# Mutating a nanobody against HPr

The target is the phosphocarrier protein HPr from Bacillota: MKSKIVEVKNATGLHARPASGFAKLATAQKCEVFLEKDGNKINAKSILGILTLAIGQGSKVTIITDGVNEEASLKELVDFVGQLED

The starting nanobody, numbered sequentially along its chain, is: EVQLVESGGGLVQPGGSLTLSCAASGSVSSEMVFAWYRQAPGKKRELVAEITSDGITNYMDSVKGRFTISRDNAKNSVYLQMNSLRAEDTAVYYCAAADLASRRTRPSHWGQGTLVTVSS

Structure prediction before any mutation:
Amino acid sequence: MKSKIVEVKNATGLHARPASGFAKLATAQKCEVFLEKDGNKINAKSILGILTLAIGQGSKVTIITDGVNEEASLKELVDFVGQLED
Amino acid sequence: EVQLVESGGGLVQPGGSLTLSCAASGSVSSEMVFAWYRQAPGKKRELVAEITSDGITNYMDSVKGRFTISRDNAKNSVYLQMNSLRAEDTAVYYCAAADLASRRTRPSHWGQGTLVTVSS
Repeated sequence: MKSKIVEVKNATGLHARPASGFAKLATAQKCEVFLEKDGNKINAKSILGILTLAIGQGSKVTIITDGVNEEASLKELVDFVGQLED
Repeated sequence: EVQLVESGGGLVQPGGSLTLSCAASGSVSSEMVFAWYRQAPGKKRELVAEITSDGITNYMDSVKGRFTISRDNAKNSVYLQMNSLRAEDTAVYYCAAADLASRRTRPSHWGQGTLVTVSS
């Protein structure tokens, strides 16, 4: 299991379109992927799961990968969030 | 506007099977994610399964391997095949839809619910 805290900087955060993009990237990983915000942990392969965290601009969230290729998967997911544009 | 109508609920014995259906009508978007939620008495509504327009699915852990969500885009219908039912699956099941073109944080369209009771 690996994890990293990231700050979401894009104006829309992880709403609808970015949430879909994150979930698709997470689904492509061979490991389990979770997001955690404010003590709430969800399956990040679920678009609707991500939406329940209501992640907006300035939110700090923990990305968690657990399983095969977890380190490489974590890097890809962290980079995705860091590259979000509105 | 989108309307969602569930059907297929009922009383079933433990270990039994049931198929829930959800008919969507109105202005169904090509970017809608459909989902089944459930709510047992005294519990919070929880996401059971979801499916995208291109057929990507996700399930809550307790139903993986037992439930299958599917959709028929030509009929605007969504299904939940429930196998190996347990007493813990007793709940009102809701069909829901979220339009990914929207900036909403949760589904904007909900059905009225269908009751599933798993009891011997």

Every structure and binding outcome here comes from computation, and none has been measured.

## Asn58→Phe

Binder Asn58, in CDR2, hydrogen-bonds to target Asn43 and lies against Lys45 and Ser46. Is Asn58→Phe neutral as far as predicted binding goes?

No, it's beneficial, and the variant becomes the incumbent, the design on which further mutations are made. Phe58 rests on the same target residues, suggesting that a broad ring serves this patch better than the hydrogen bond does. Binder Arg103 also gains a hydrogen bond to target Thr12.

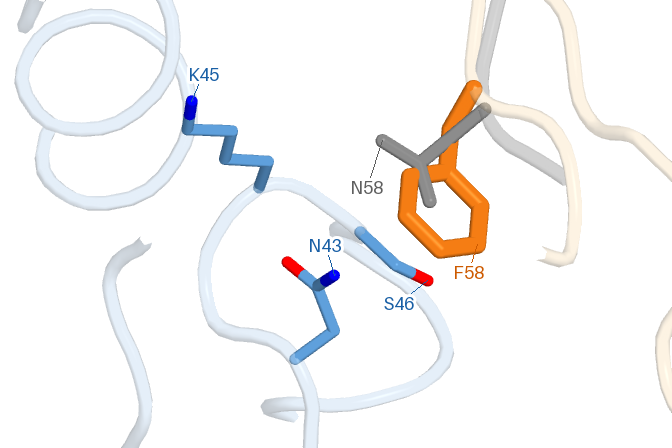
Asn58→Phe, with the old side chain gray, the new one orange, and target Asn43, Lys45 and Ser46 blue. Each close-up shows one of several predicted models, with close polar atoms joined by dashes; the text goes by what most predictions agree on, which may be fewer bonds.

## Glu50→Asp

Binder Glu50, in CDR2, hydrogen-bonds to target Ser46 and the backbone of Ile47 and Leu48. What's the likely effect of Glu50→Asp?

A predicted loss in binding, so Glu50 stays. Aspartate keeps the bond to Ser46 but loses those to the backbone, probably because it is one carbon too short.

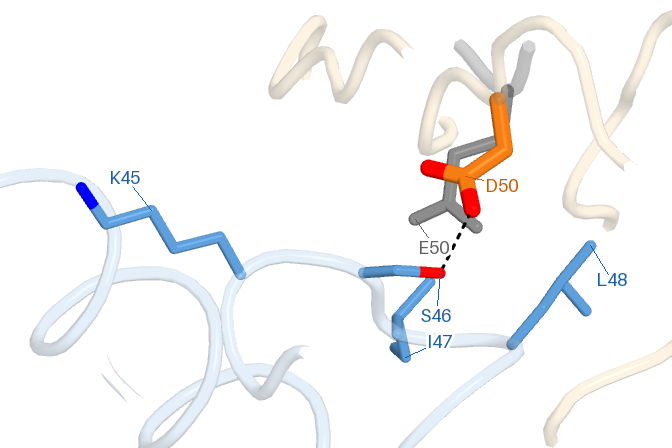
Glu50→Asp beside target Ser46, Ile47 and Leu48.

## Arg103→Gly

Binder Arg103, in CDR3, hydrogen-bonds to target Thr12. Is the Arg103→Gly variant predicted to bind worse than the incumbent?

No, it is about equivalent, and the incumbent stands. Glycine makes no lasting contact with HPr, so the arginine's bond appears to add little.

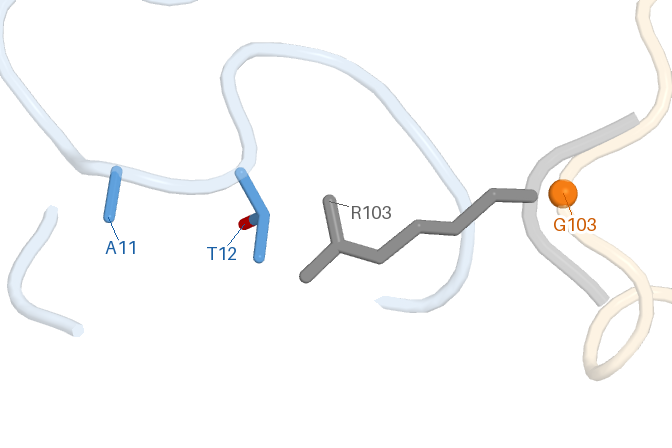
Arg103→Gly near target Ala11 and Thr12.

## Leu100→Asn

Binder Leu100, in CDR3, leans on target Ile47. Is modelled binding better after Leu100→Asn, or not?

It's worse, and leucine is retained. Asn100 touches target Ala16 and hydrogen-bonds to Ser20 but leaves Ile47. The new bond probably fails to repay the loss of nonpolar contact.

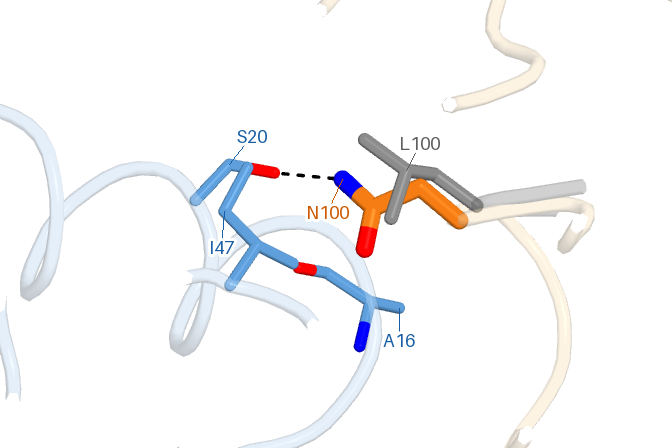
Leu100→Asn with target Ala16, Ser20 and Ile47.

## Thr105→Met

Binder Thr105, in CDR3, touches target His15 and Ala54. What's the computed binding outcome of Thr105→Met?

No meaningful shift, so threonine stays. Methionine keeps His15 and gives up Ala54, which suggests that this position does not need an exact fit.

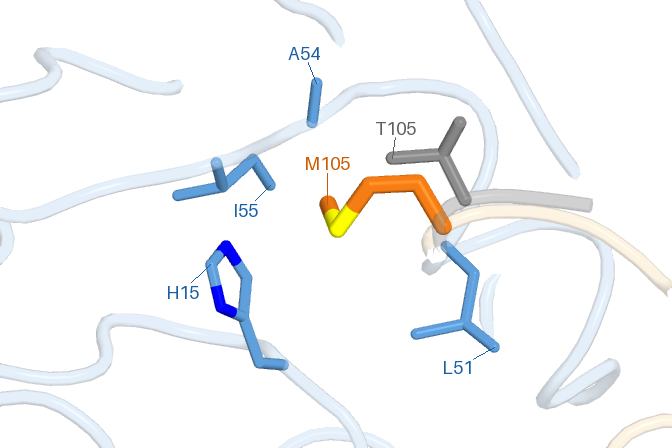
Thr105→Met among target His15, Leu51, Ala54 and Ile55.

## Ala98→Leu

Binder Ala98, in CDR3, only grazes target Leu48. Is Ala98→Leu a neutral change for predicted binding?

No, it's beneficial, and Leu98 joins Phe58 in the incumbent. The longer side chain settles against Leu48, plausibly burying more hydrophobic surface. The gain comes even though binder Val33 loses touch with that leucine and binder Arg103 loses its hydrogen bond.

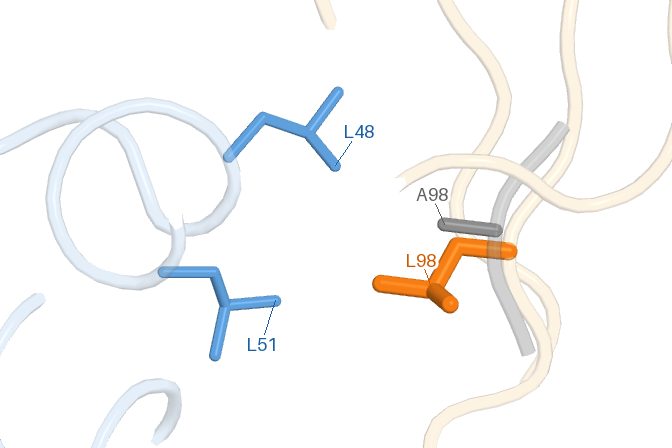
Ala98→Leu beside target Leu48 and Leu51.

## Phe34→Met

Binder Phe34, in CDR1, has no persistent contact with HPr. What's the likely effect of Phe34→Met?

No real change in expected binding, and Phe34 remains. Methionine doesn't engage the target either, so the swap seems to leave the interface alone.

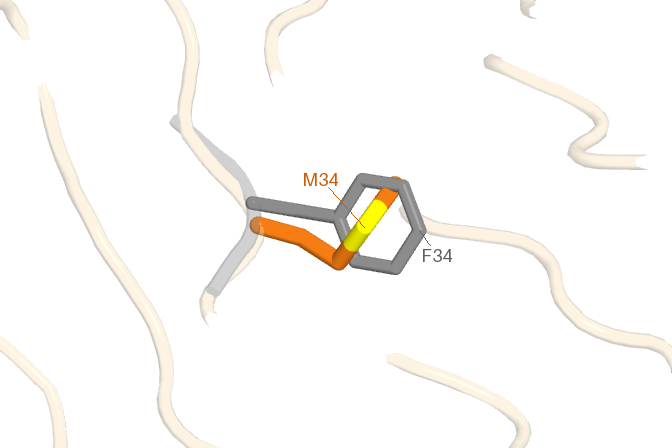
Phe34→Met, with no target residue near enough to draw.

## Ile56→Phe

Binder Ile56, in CDR2, rests against target Lys24. Is the Ile56→Phe variant predicted to bind worse than the incumbent?

No, it is far better and becomes the incumbent. Phe56 spans target Ala23, Lys24, Thr27 and Ile47, and its large, flat ring probably covers a helical surface that isoleucine mostly leaves open. Elsewhere, binder Val33 regains target Leu48, binder Pro107 loses it, and binder Thr105 picks up target Ala54.

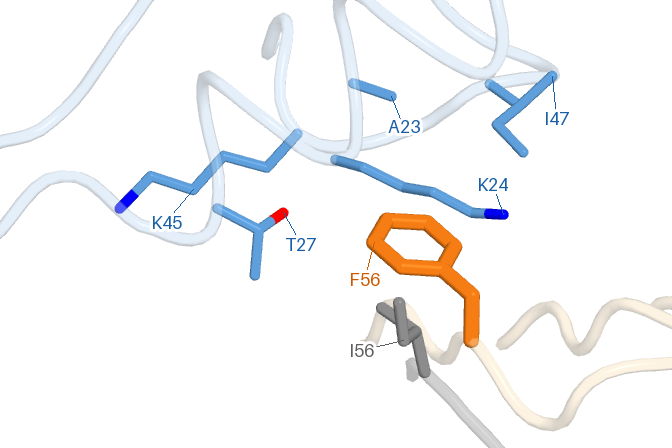
Ile56→Phe with target Ala23, Lys24, Thr27 and Ile47.

## Leu100→Met

In the incumbent, binder Leu100 now sits against target Ala16. Is computed binding better after Leu100→Met, or not?

Not better, just about unchanged, so leucine stays. Met100 reaches target Ile47 as well as Ala16. Taken with the asparagine trial, this suggests that nonpolar character matters more here than exact shape.

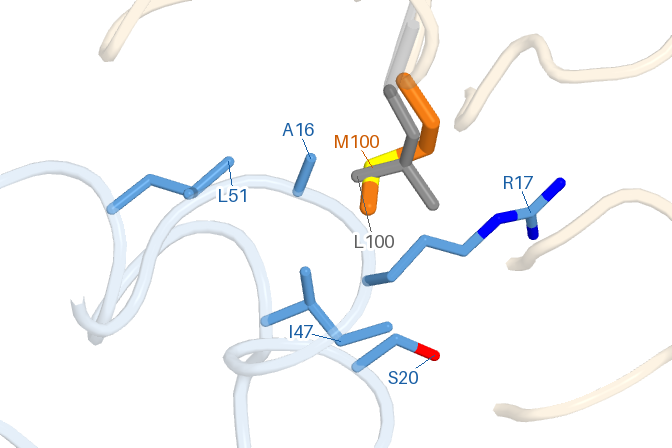
Leu100→Met near target Ala16, Arg17, Ser20, Ile47 and Leu51.

## Thr105→Ile

Binder Thr105 now contacts target Leu51 and Ala54. What's the predicted binding outcome of Thr105→Ile?

No meaningful shift, and the incumbent holds. Isoleucine, branched like threonine, touches the same residues, so the hydroxyl group seems unimportant.

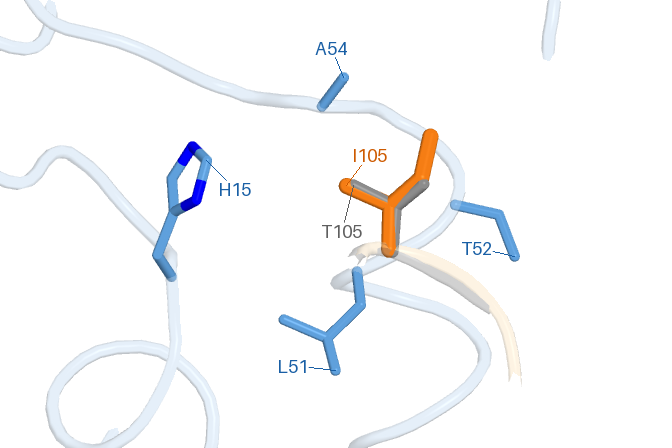
Thr105→Ile beside target His15, Leu51, Thr52 and Ala54.

## Asp54→Pro

Binder Asp54, in CDR2, forms a salt bridge with target Lys24. Is Asp54→Pro neutral as far as modelled binding goes?

No, it's detrimental, and Asp54 is kept. Proline makes no stable contact with HPr. The missing charge pair is the likely cause, though proline's rigid ring could also strain the loop.

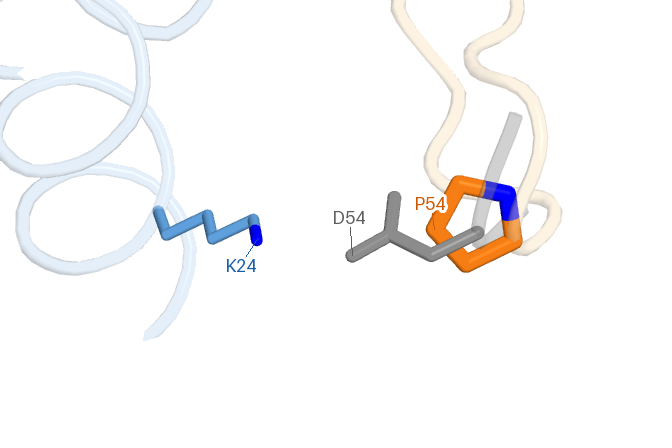
Asp54→Pro next to target Lys24.

## Phe56→Thr

Binder Phe56 covers target Ala23, Lys24, Thr27 and Ile47. What's the likely effect of Phe56→Thr?

A large loss in predicted binding, so the mutation is dropped. Threonine holds on to none of these residues, presumably being too short and polar for the patch. Binder Thr105 also loses target Ala54.

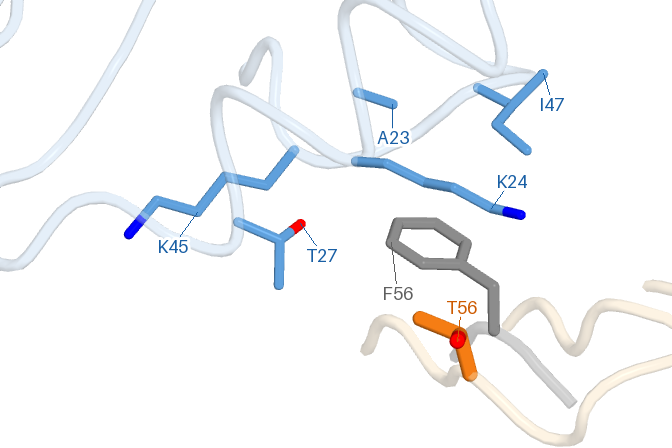
Phe56→Thr with target Ala23, Lys24, Thr27 and Ile47.

## Phe56→Met

Methionine offers a flexible, nonpolar chain for the patch under binder Phe56. Is the Phe56→Met variant expected to bind worse than the incumbent?

Yes, it is worse, and Phe56 stays. Met56 keeps target Ala23, Lys24 and Ile47 but misses Thr27, while binder Leu98 and Thr105 lose target Leu51 and Ala54, respectively. Hydrophobicity alone apparently cannot replace the ring's breadth and rigidity.

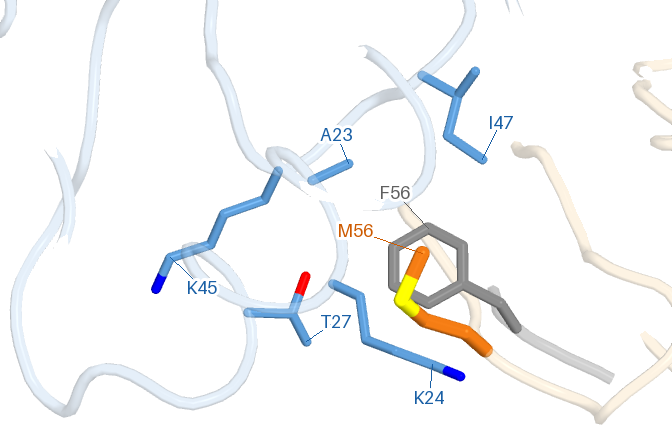
Phe56→Met beside target Ala23, Lys24, Thr27 and Ile47.

## Ala35→Val

Binder Ala35, in CDR1, makes only glancing contact with target Leu48. Is predicted binding better after Ala35→Val, or not?

It's worse, so alanine remains. Val35 does press against Leu48, as does binder Pro107, but binder Glu50 loses its packing there and binder Leu98 loses target Leu51. The added bulk may crowd neighbours that already fit well.

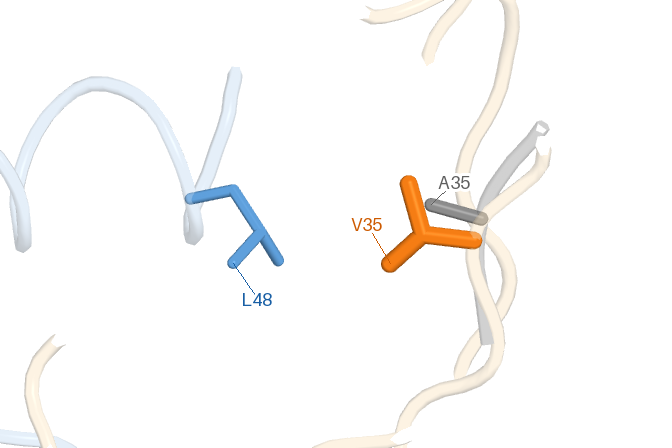
Ala35→Val next to target Leu48.

## Phe56→Lys

Binder Phe56 lies across target Ala23, Lys24, Thr27 and Ile47. What's the modelled binding outcome of Phe56→Lys?

A reduction, which leaves the incumbent in place. Lys56 retains Ala23, Lys24 and Thr27 and hydrogen-bonds to the backbone of target Lys45. However, it misses Ile47, and binder Thr105 loses target Leu51 and Ala54. Poorer nonpolar packing and a positive charge beside Lys24 probably outweigh the new bond.

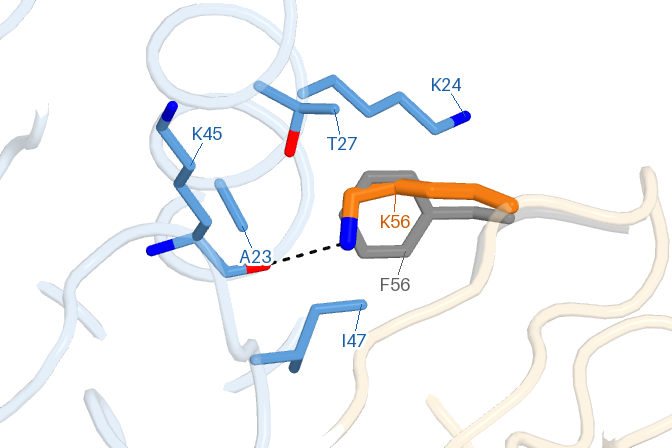
Phe56→Lys among target Ala23, Lys24, Thr27, Lys45 and Ile47.

## Phe56→Glu

The patch beneath binder Phe56 includes the target's positively charged Lys24. Is Phe56→Glu a neutral change for computed binding?

No, it's detrimental, and Phe56 is retained. Glutamate merely brushes target Lys24 and Thr27 and forms no salt bridge. An opposite charge nearby seems a poor substitute for the ring's packing.

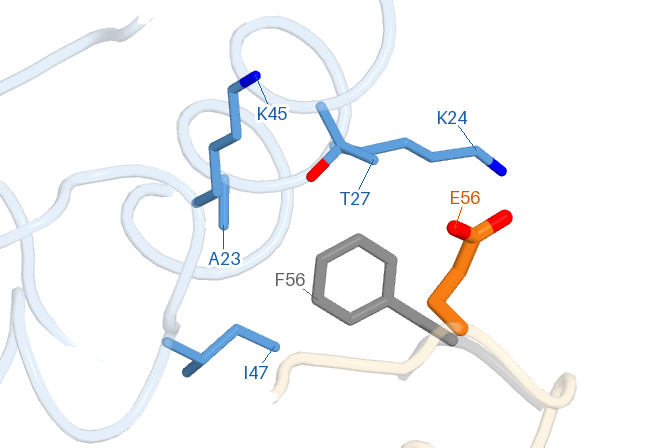
Phe56→Glu near target Ala23, Lys24, Thr27 and Ile47.

## What HPr wants from a binder

The best design overall carries Ile56→Phe/Asn58→Phe/Ala98→Leu and is predicted to bind far better than the starting nanobody, with a confidently modelled interface.

Its sequence is: EVQLVESGGGLVQPGGSLTLSCAASGSVSSEMVFAWYRQAPGKKRELVAEITSDGFTFYMDSVKGRFTISRDNAKNSVYLQMNSLRAEDTAVYYCAALDLASRRTRPSHWGQGTLVTVSS

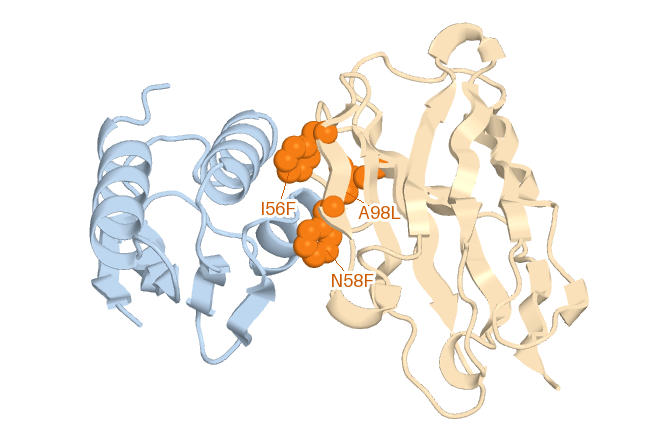
The final complex, with HPr pale blue, the nanobody pale orange, and side chains that differ from the start as orange spheres.

The predictions favor aromatic rings at binder positions 56 and 58. Phe56, over target Ala23, Lys24, Thr27 and Ile47, brings the largest gain and beats every aliphatic, polar or charged alternative tried. Phe58 covers target Asn43, Lys45 and Ser46.

They also favor a close hydrophobic fit around target Leu48, with leucine at binder position 98 and a small alanine at 35. Binder Val33, Tyr37 and Leu47 line this site too, although no trial tests them. Binder position 100 does better with a nonpolar side chain, while 34, 103 and 105 tolerate the substitutions tried.

Among polar contacts, the predictions favor keeping binder Glu50, long enough to reach the backbone of target Ile47 and Leu48, and binder Asp54, paired with target Lys24. The salt bridge from binder Glu31 to target Arg17 is present but untested. The binder changes to avoid are shortening Glu50, putting proline at 54, enlarging Ala35, making position 100 polar and giving up the ring at 56.